Scientist: The target is the bacterial ribonuclease VapC: MIALDTNILTRFYTDDPADREARKQRRIAESFMAGQQALFLPKTVALELVWVLRAVYDFSREQVISALDHLLGLAQVRVEDREAVEAALFAYRQGIDFADALHLASSANCAEFVTFDDGFAKRAARLALQPTVRAP

The starting design is an 86-residue minibinder: SNRKKANKLFKKVVKKFLKKNGGKPSSEVLDFFIKLFRPMMGIDIDEDYNLKDLLEFLKEMEDSLSPEEKKLLRKLMEVVEEEIKQ

Structure prediction before any mutation:
Amino acid sequence: MIALDTNILTRFYTDDPADREARKQRRIAESFMAGQQALFLPKTVALELVWVLRAVYDFSREQVISALDHLLGLAQVRVEDREAVEAALFAYRQGIDFADALHLASSANCAEFVTFDDGFAKRAARLALQPTVRAP
Amino acid sequence: SNRKKANKLFKKVVKKFLKKNGGKPSSEVLDFFIKLFRPMMGIDIDEDYNLKDLLEFLKEMEDSLSPEEKKLLRKLMEVVEEEIKQ
């Protein structure tokens, strides 16, 4: 089983046809994704990928969701803490910041999630996300 | 939170940088931005985060960078400085 770094997945999900290096790297990334080799997705790479697609490639929220749906749906991809990543993606669809969503979903075994971010606490409560998010 | 403010400012500056430099990043530029993003996730929330704070963060990163990454960093800092003047 092999892990793929953020830059491999970025080249797979983006296109820069005018850049020769980008095309070459995309073909390499595509060979991994089309193969039968077992692939591992660290949840920190998933977090970085969301940021890169949004900040560097100007993907919409919907385009990021489409990319992650595809990635998580690949049979050869094993996801670190898959349930947390899927829960994070669900909350992201509802407007929650992906990092906040992933932190909360990764805390599923905790009684509470404490934050100074009142906006996050309010949105999490409105969506009935677990564990309970509160201010100190 | 300051983490979200820092991330928002960083995204704005990255977009401006790319616009000035041909739109889409080379592999070196992509890796550079990912390297900068990693410590951004750990930013302290004591104060309102602004462009001057971002500039100071970038200056602190310089010692951990290769000579080629330092050139990219200087170009990025120029973008931040221009945004501060606006």

Where do they meet?

Colleague: The binder's first two helices and their connecting loop cover the target's hydrophobic Trp51, Val52 and Val56, with target acids such as Asp5, Glu48 and Asp100 nearby. All structures and outcomes here are computed, with a predicted interface deciding each verdict in place of an experiment.

Scientist: What does Leu18→Lys do in the binder's first helix?

Colleague: It is predicted to be harmful. Leucine rests against the target's Val56. Lysine hydrogen-bonds to that residue's backbone and pairs with target Asp58, but binder Lys15 loses its own salt bridge there. Hydrophobic contact seems to be spent merely to relocate a charge pair.

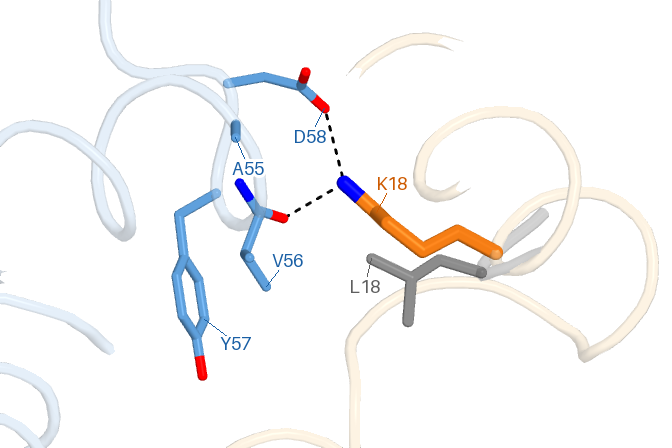
Leu18→Lys near target Val56 and Asp58, with the old side chain gray, the new one orange and target residues blue. Throughout, dashed lines are the polar contacts of just the one model drawn; only those that persist from model to model count as bonds in the text.

Scientist: And Pro25→Gln, in the loop?

Colleague: It scores below the parent sequence, still the starting design. Proline lies against target Val56 and Tyr57. Glutamine keeps Tyr57 but trades the Val56 packing for a hydrogen bond to its backbone, apparently a poor exchange.

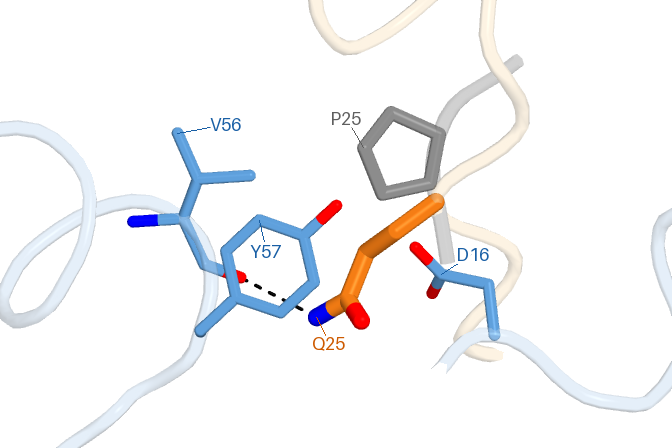
Pro25→Gln beside target Val56 and Tyr57.

Scientist: What about Leu18→Tyr?

Colleague: That is predicted to be damaging. Tyrosine still touches target Val56, but binder Asn7 and Phe33 lose target Trp51, and binder Lys24 loses a hydrogen bond. The larger ring may disturb how the helices sit.

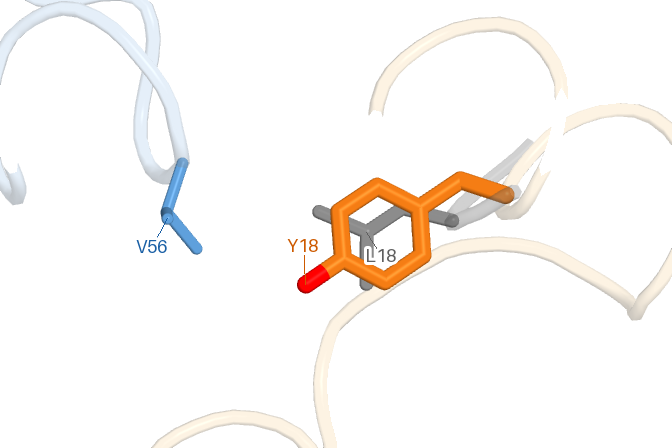
Leu18→Tyr beside target Val56.

Scientist: How does the binder's Asn7→Arg fare?

Colleague: It is predicted to be tolerated, without gain, and is not kept. A hydrogen bond to target Trp51 gives way to a salt bridge with target Asp97, while binder Arg3 loses target Asp100 and binder Phe33 loses target Val56. These changes may cancel.

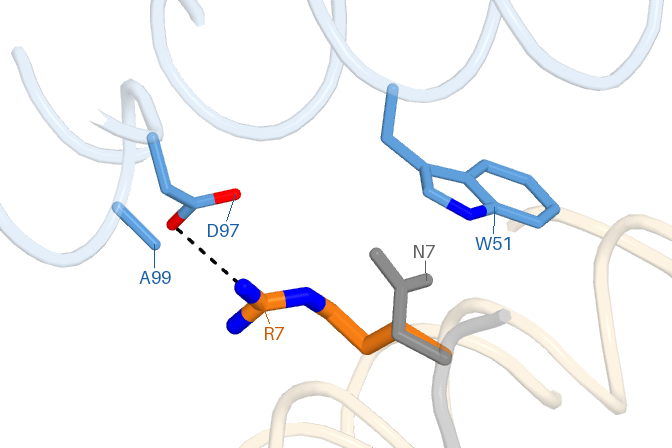
Asn7→Arg near target Trp51 and Asp97.

Scientist: Suppose Pro25→Val comes with Ser27→Pro, at the start of the second helix.

Colleague: The pair is predicted to be advantageous and becomes the parent sequence. Valine keeps target Val56 and Tyr57, reaches target Asp16 and makes a backbone hydrogen bond to target Arg11. Proline replaces serine's hydrogen bonds to target Arg11 and Gln25 with packing on target Glu21 and Gln25. Proline often suits a helix's first turn, though this design cannot divide the credit.

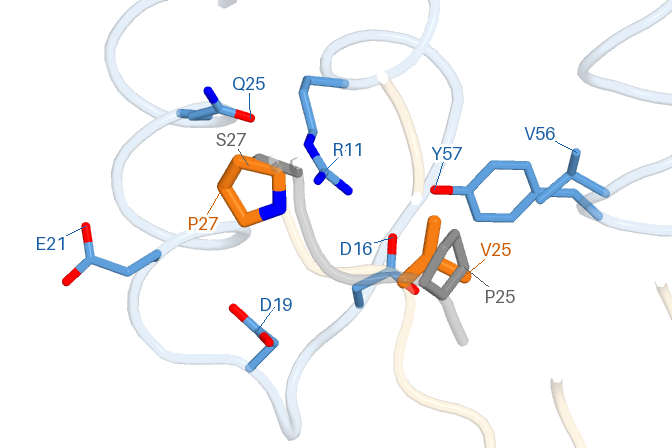
Pro25→Val and Ser27→Pro among target Arg11, Glu21, Gln25, Val56 and Tyr57.

Scientist: What of Phe10→Lys with Ile34→Asn?

Colleague: This design scores far below the parent sequence, and no reliable binding arrangement emerges. Phenylalanine lay against target Trp51, and isoleucine against target Thr6, Asn7 and Val52. Making both polar probably undermines the hydrophobic center, but either could be chiefly responsible.

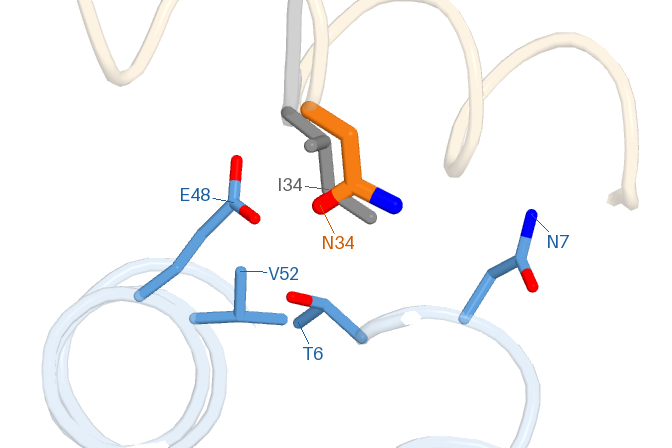
Ile34→Asn near target Thr6, Asn7 and Val52.

Scientist: And Val25→Ala with Arg38→Lys?

Colleague: Together they are predicted to be very harmful. Alanine retains the backbone bond to target Arg11 but loses valine's packing. Arginine's broad charged group bridges target Asp5 and Glu48, whereas lysine only grazes Glu48. Both losses could matter.

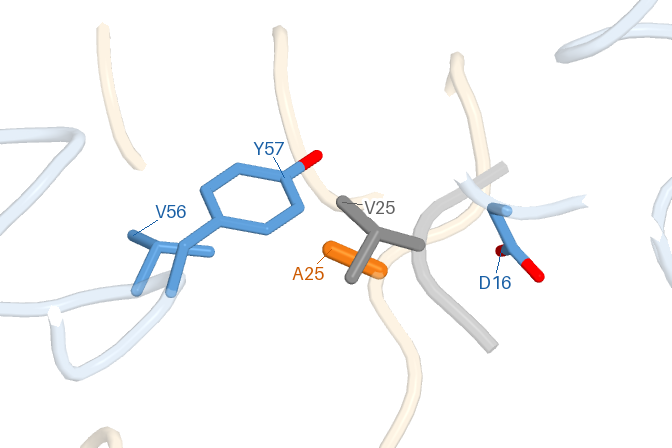
Val25→Ala near target Asp16, Val56 and Tyr57.

Scientist: How about Gly42→Ala with Lys75→Glu?

Colleague: They are predicted to be harmless, with no benefit, and are left behind. Neither position holds a lasting contact with the target before or after, although binder Phe37 picks up target Leu47.

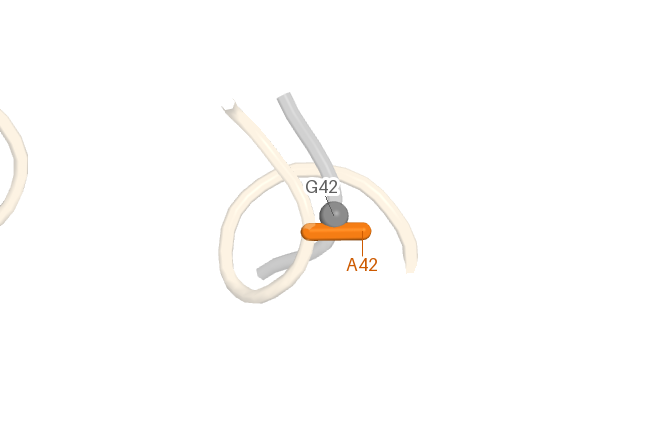
Gly42→Ala, with no target residue close enough to draw.

Scientist: What happens with Pro27→Gly?

Colleague: It scores below the parent sequence. Proline's packing against target Glu21 and Gln25 dwindles to a brush with target Arg11 and Gln25. Glycine has no side chain to offer and may also loosen the start of the helix.

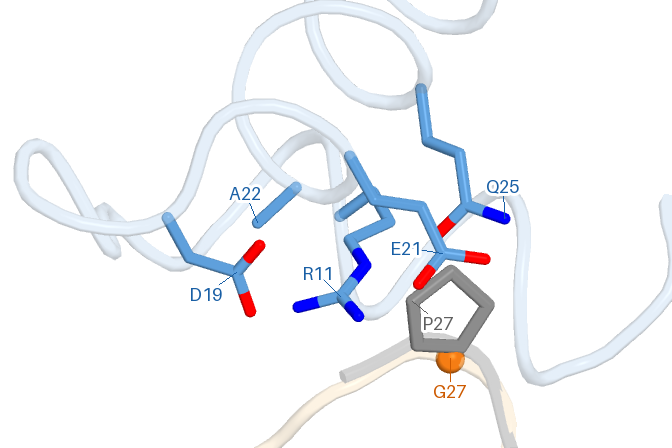
Pro27→Gly near target Arg11, Glu21 and Gln25.

Scientist: And Lys75→Glu alone?

Colleague: It scores about level with the parent sequence, which stays. Neither residue engages the target from the fourth helix, so the charge reversal seems immaterial.

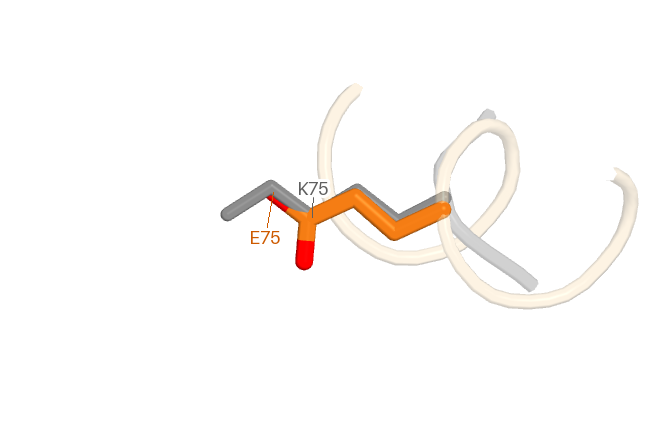
Lys75→Glu, with no target residue close enough to draw.

Scientist: What about Leu36→Val with Pro39→Val, in the second helix?

Colleague: This design scores far above the parent sequence and replaces it. Neither position steadily touches the target, before or after. Elsewhere, binder Ser1 and Asn2 gain hydrogen bonds to target Asp100 and Asp117 respectively, while binder Lys4 loses its Asp100 salt bridge. The contacts do not explain so large a gain. Removing a proline from within a helix might steady it, but neither mutation is tested alone.

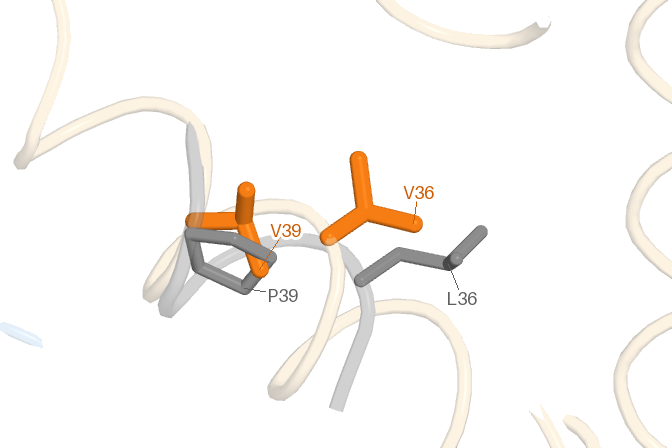
Leu36→Val and Pro39→Val, with no target residue close enough to draw.

Scientist: How do Ser26→Arg and Phe37→Glu fare together?

Colleague: They are predicted to be severely damaging. Phenylalanine lay against target Leu47, Glu48 and Trp51, while glutamate scarcely reaches Trp51. The binder shifts, its first two residues lose their hydrogen bonds, and position 26 goes from skimming target Arg11 and Asp19 to skimming Glu48. Losing the aromatic ring is a plausible contributor.

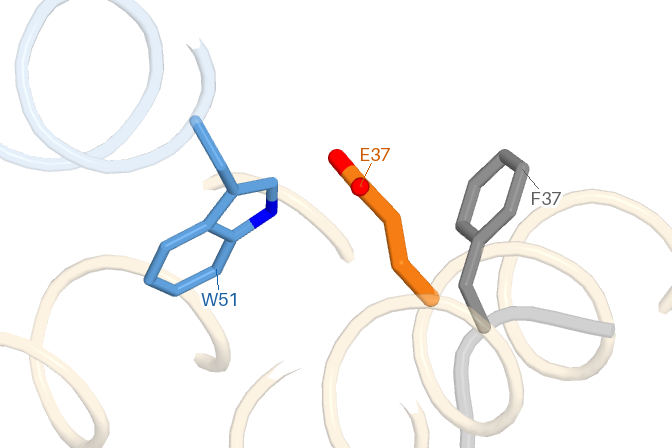
Phe37→Glu near target Trp51, with the old binder laid onto the new pose.

Scientist: And Phe37→Glu with Lys4→Met?

Colleague: That scores below the parent sequence. Methionine rests on target Asp97, giving up lysine's hydrogen bond to the backbone of target Gly95 but removing a positive charge near target Arg61. Glutamate touches target Trp51 yet sits near the like-charged Glu48. An acid at 37 therefore looks unsuitable, though it never appears alone.

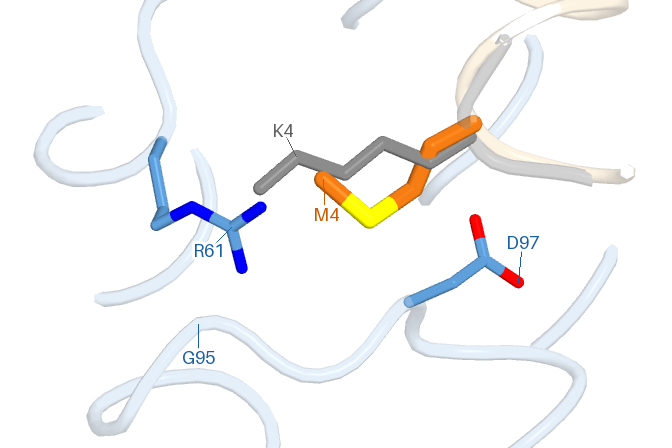
Lys4→Met near target Arg61, Gly95 and Asp97.

Scientist: What does reverting Val25→Pro do?

Colleague: It is predicted to be harmful. Proline still covers target Val56 and Tyr57, but the backbone bond to target Arg11 disappears. Binder Ser1 and Asn2 lose their hydrogen bonds too, although Lys4 regains salt bridges. Valine's merit seems to be combining packing with that backbone bond.

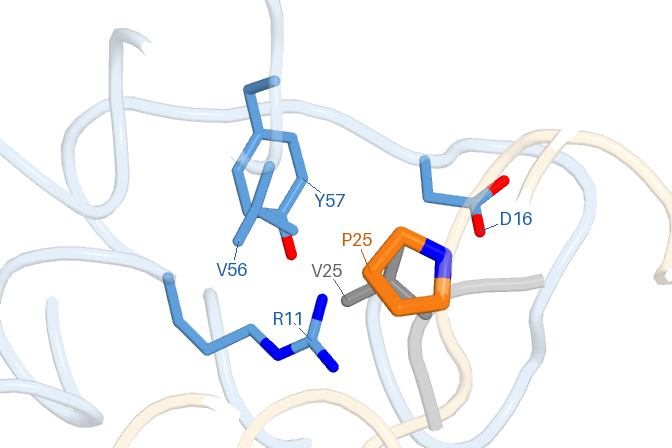
Val25→Pro near target Arg11, Val56 and Tyr57.

Scientist: And Leu30→Tyr?

Colleague: It scores far below the parent sequence. Leucine nestles against the target's Asn7 and Thr10. Tyrosine keeps both, hydrogen-bonds to them and reaches target Val52, yet binder Ser1, Asn2 and Lys4 lose hydrogen bonds. Its bulk may pry the binder out of position despite the richer local contacts.

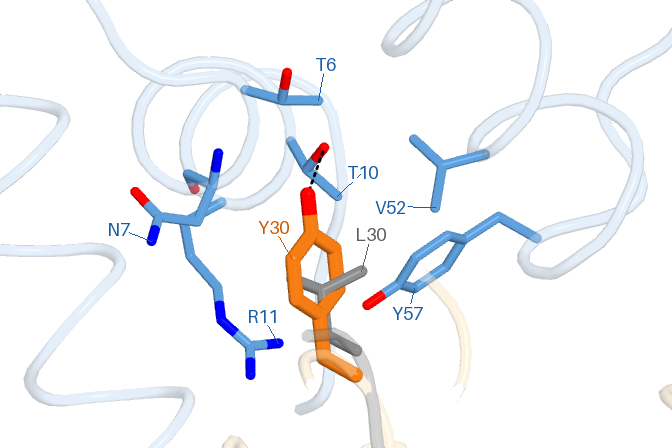
Leu30→Tyr among target Asn7, Thr10 and Val52.

Scientist: What about Val14→Ile, in the first helix?

Colleague: This mutation is predicted to be helpful and joins the parent sequence. Valine touches only target Val56, whereas isoleucine also reaches Trp51 and Ala55. Binder Asn7 and Met40 gain contact with that tryptophan too. One extra carbon appears to fill spare hydrophobic space.

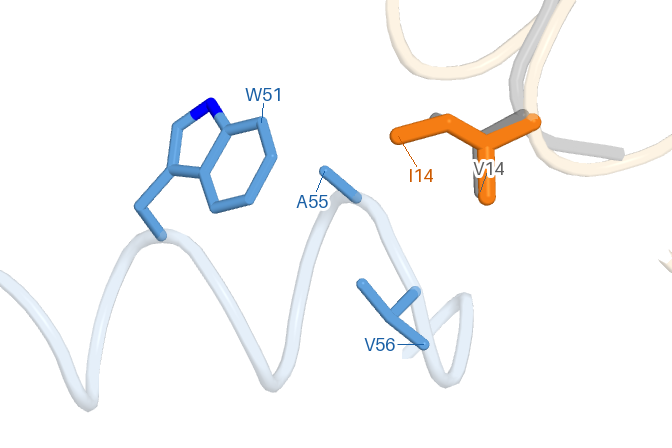
Val14→Ile against target Trp51, Ala55 and Val56.

Scientist: How does Asn2→Leu with Arg38→Leu do?

Colleague: The pair is predicted to be highly damaging, and the binder has no dependable placement. Asparagine contacted target Asp117, including through its backbone, and arginine paired with target Asp5 and Glu48. Leucine cannot balance those charges, a likely cost, though the two mutations' shares are unknown.

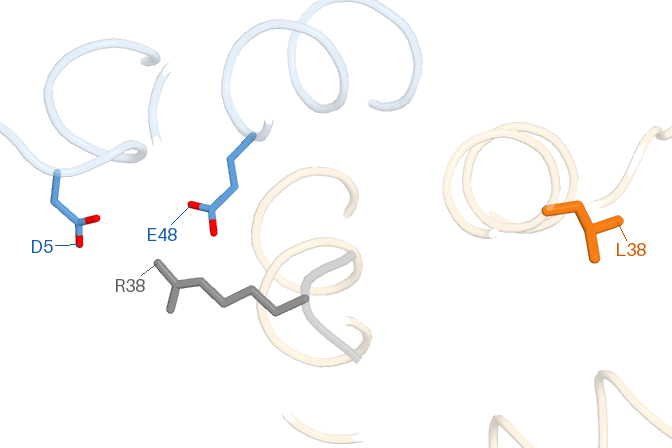
Arg38→Leu near target Asp5 and Glu48, with the variant laid onto the earlier design's pose.

Scientist: And Arg38→His alone?

Colleague: It scores below the parent sequence. Histidine touches and hydrogen-bonds to target Glu48, but both salt bridges vanish. Shorter and mostly neutral, it seems unable to serve both acids as arginine does.

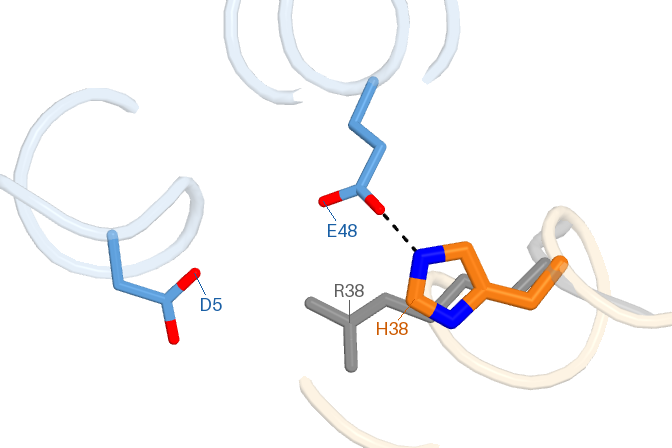
Arg38→His beside target Asp5 and Glu48.

Scientist: What about Pro27→Asn?

Colleague: It is predicted to be tolerated, with no improvement, so proline stays. Asparagine replaces packing on target Glu21 and Gln25 with hydrogen bonds to target Arg11 and Gln25, while binder Ser26 loses its backbone bond to Arg11. Either kind of contact seems to serve.

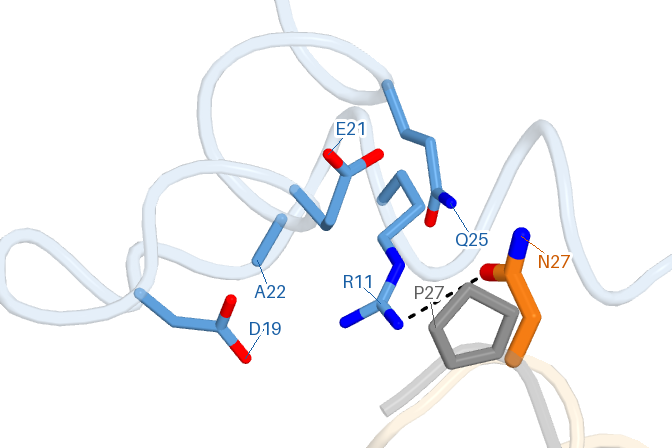
Pro27→Asn near target Arg11, Glu21 and Gln25.

Scientist: Which design comes out best overall?

Colleague: The one carrying Val14→Ile, Pro25→Val, Ser27→Pro, Leu36→Val and Pro39→Val. It scores far above the start, with a confidently predicted interface: SNRKKANKLFKKVIKKFLKKNGGKVSPEVLDFFIKVFRVMMGIDIDEDYNLKDLLEFLKEMEDSLSPEEKKLLRKLMEVVEEEIKQ

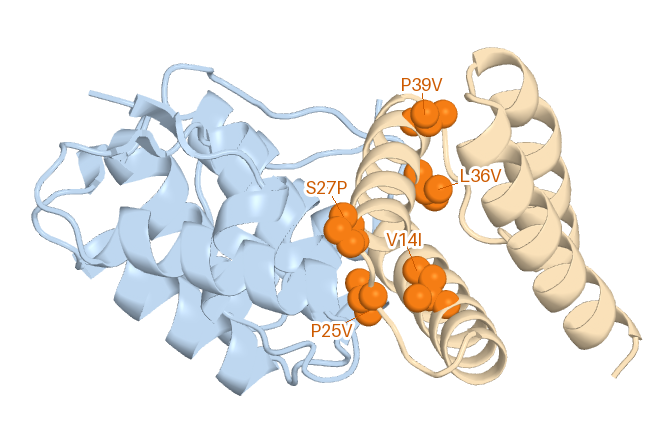
The final complex, with the target pale blue, the binder pale orange and side chains that differ from the start as orange spheres.

Scientist: So what does this target want from a binder?

Colleague: The predictions favor hydrophobic cover around target Trp51 and Val56, supplied by binder Phe10, Ile14, Phe33 and Phe37, with Leu30 and Ile34 against the target's Asn7 and its neighbors. The evidence for Phe10, Ile34 and Phe37 comes only from paired mutations, and Phe33 is never varied.

They also favor arginine at binder position 38 for target Asp5 and Glu48, valine at 25 for packing and a backbone bond to target Arg11, and proline or asparagine at 27. The valines at 36 and 39 help as a pair, apparently indirectly.

In the binder, they argue against polar replacements in the hydrophobic center, tyrosine at 18 or 30, lysine at 18, glycine at 27, and giving up Arg38. An added hydrogen bond or salt bridge is no guarantee of better predicted binding when other contacts are lost to make it.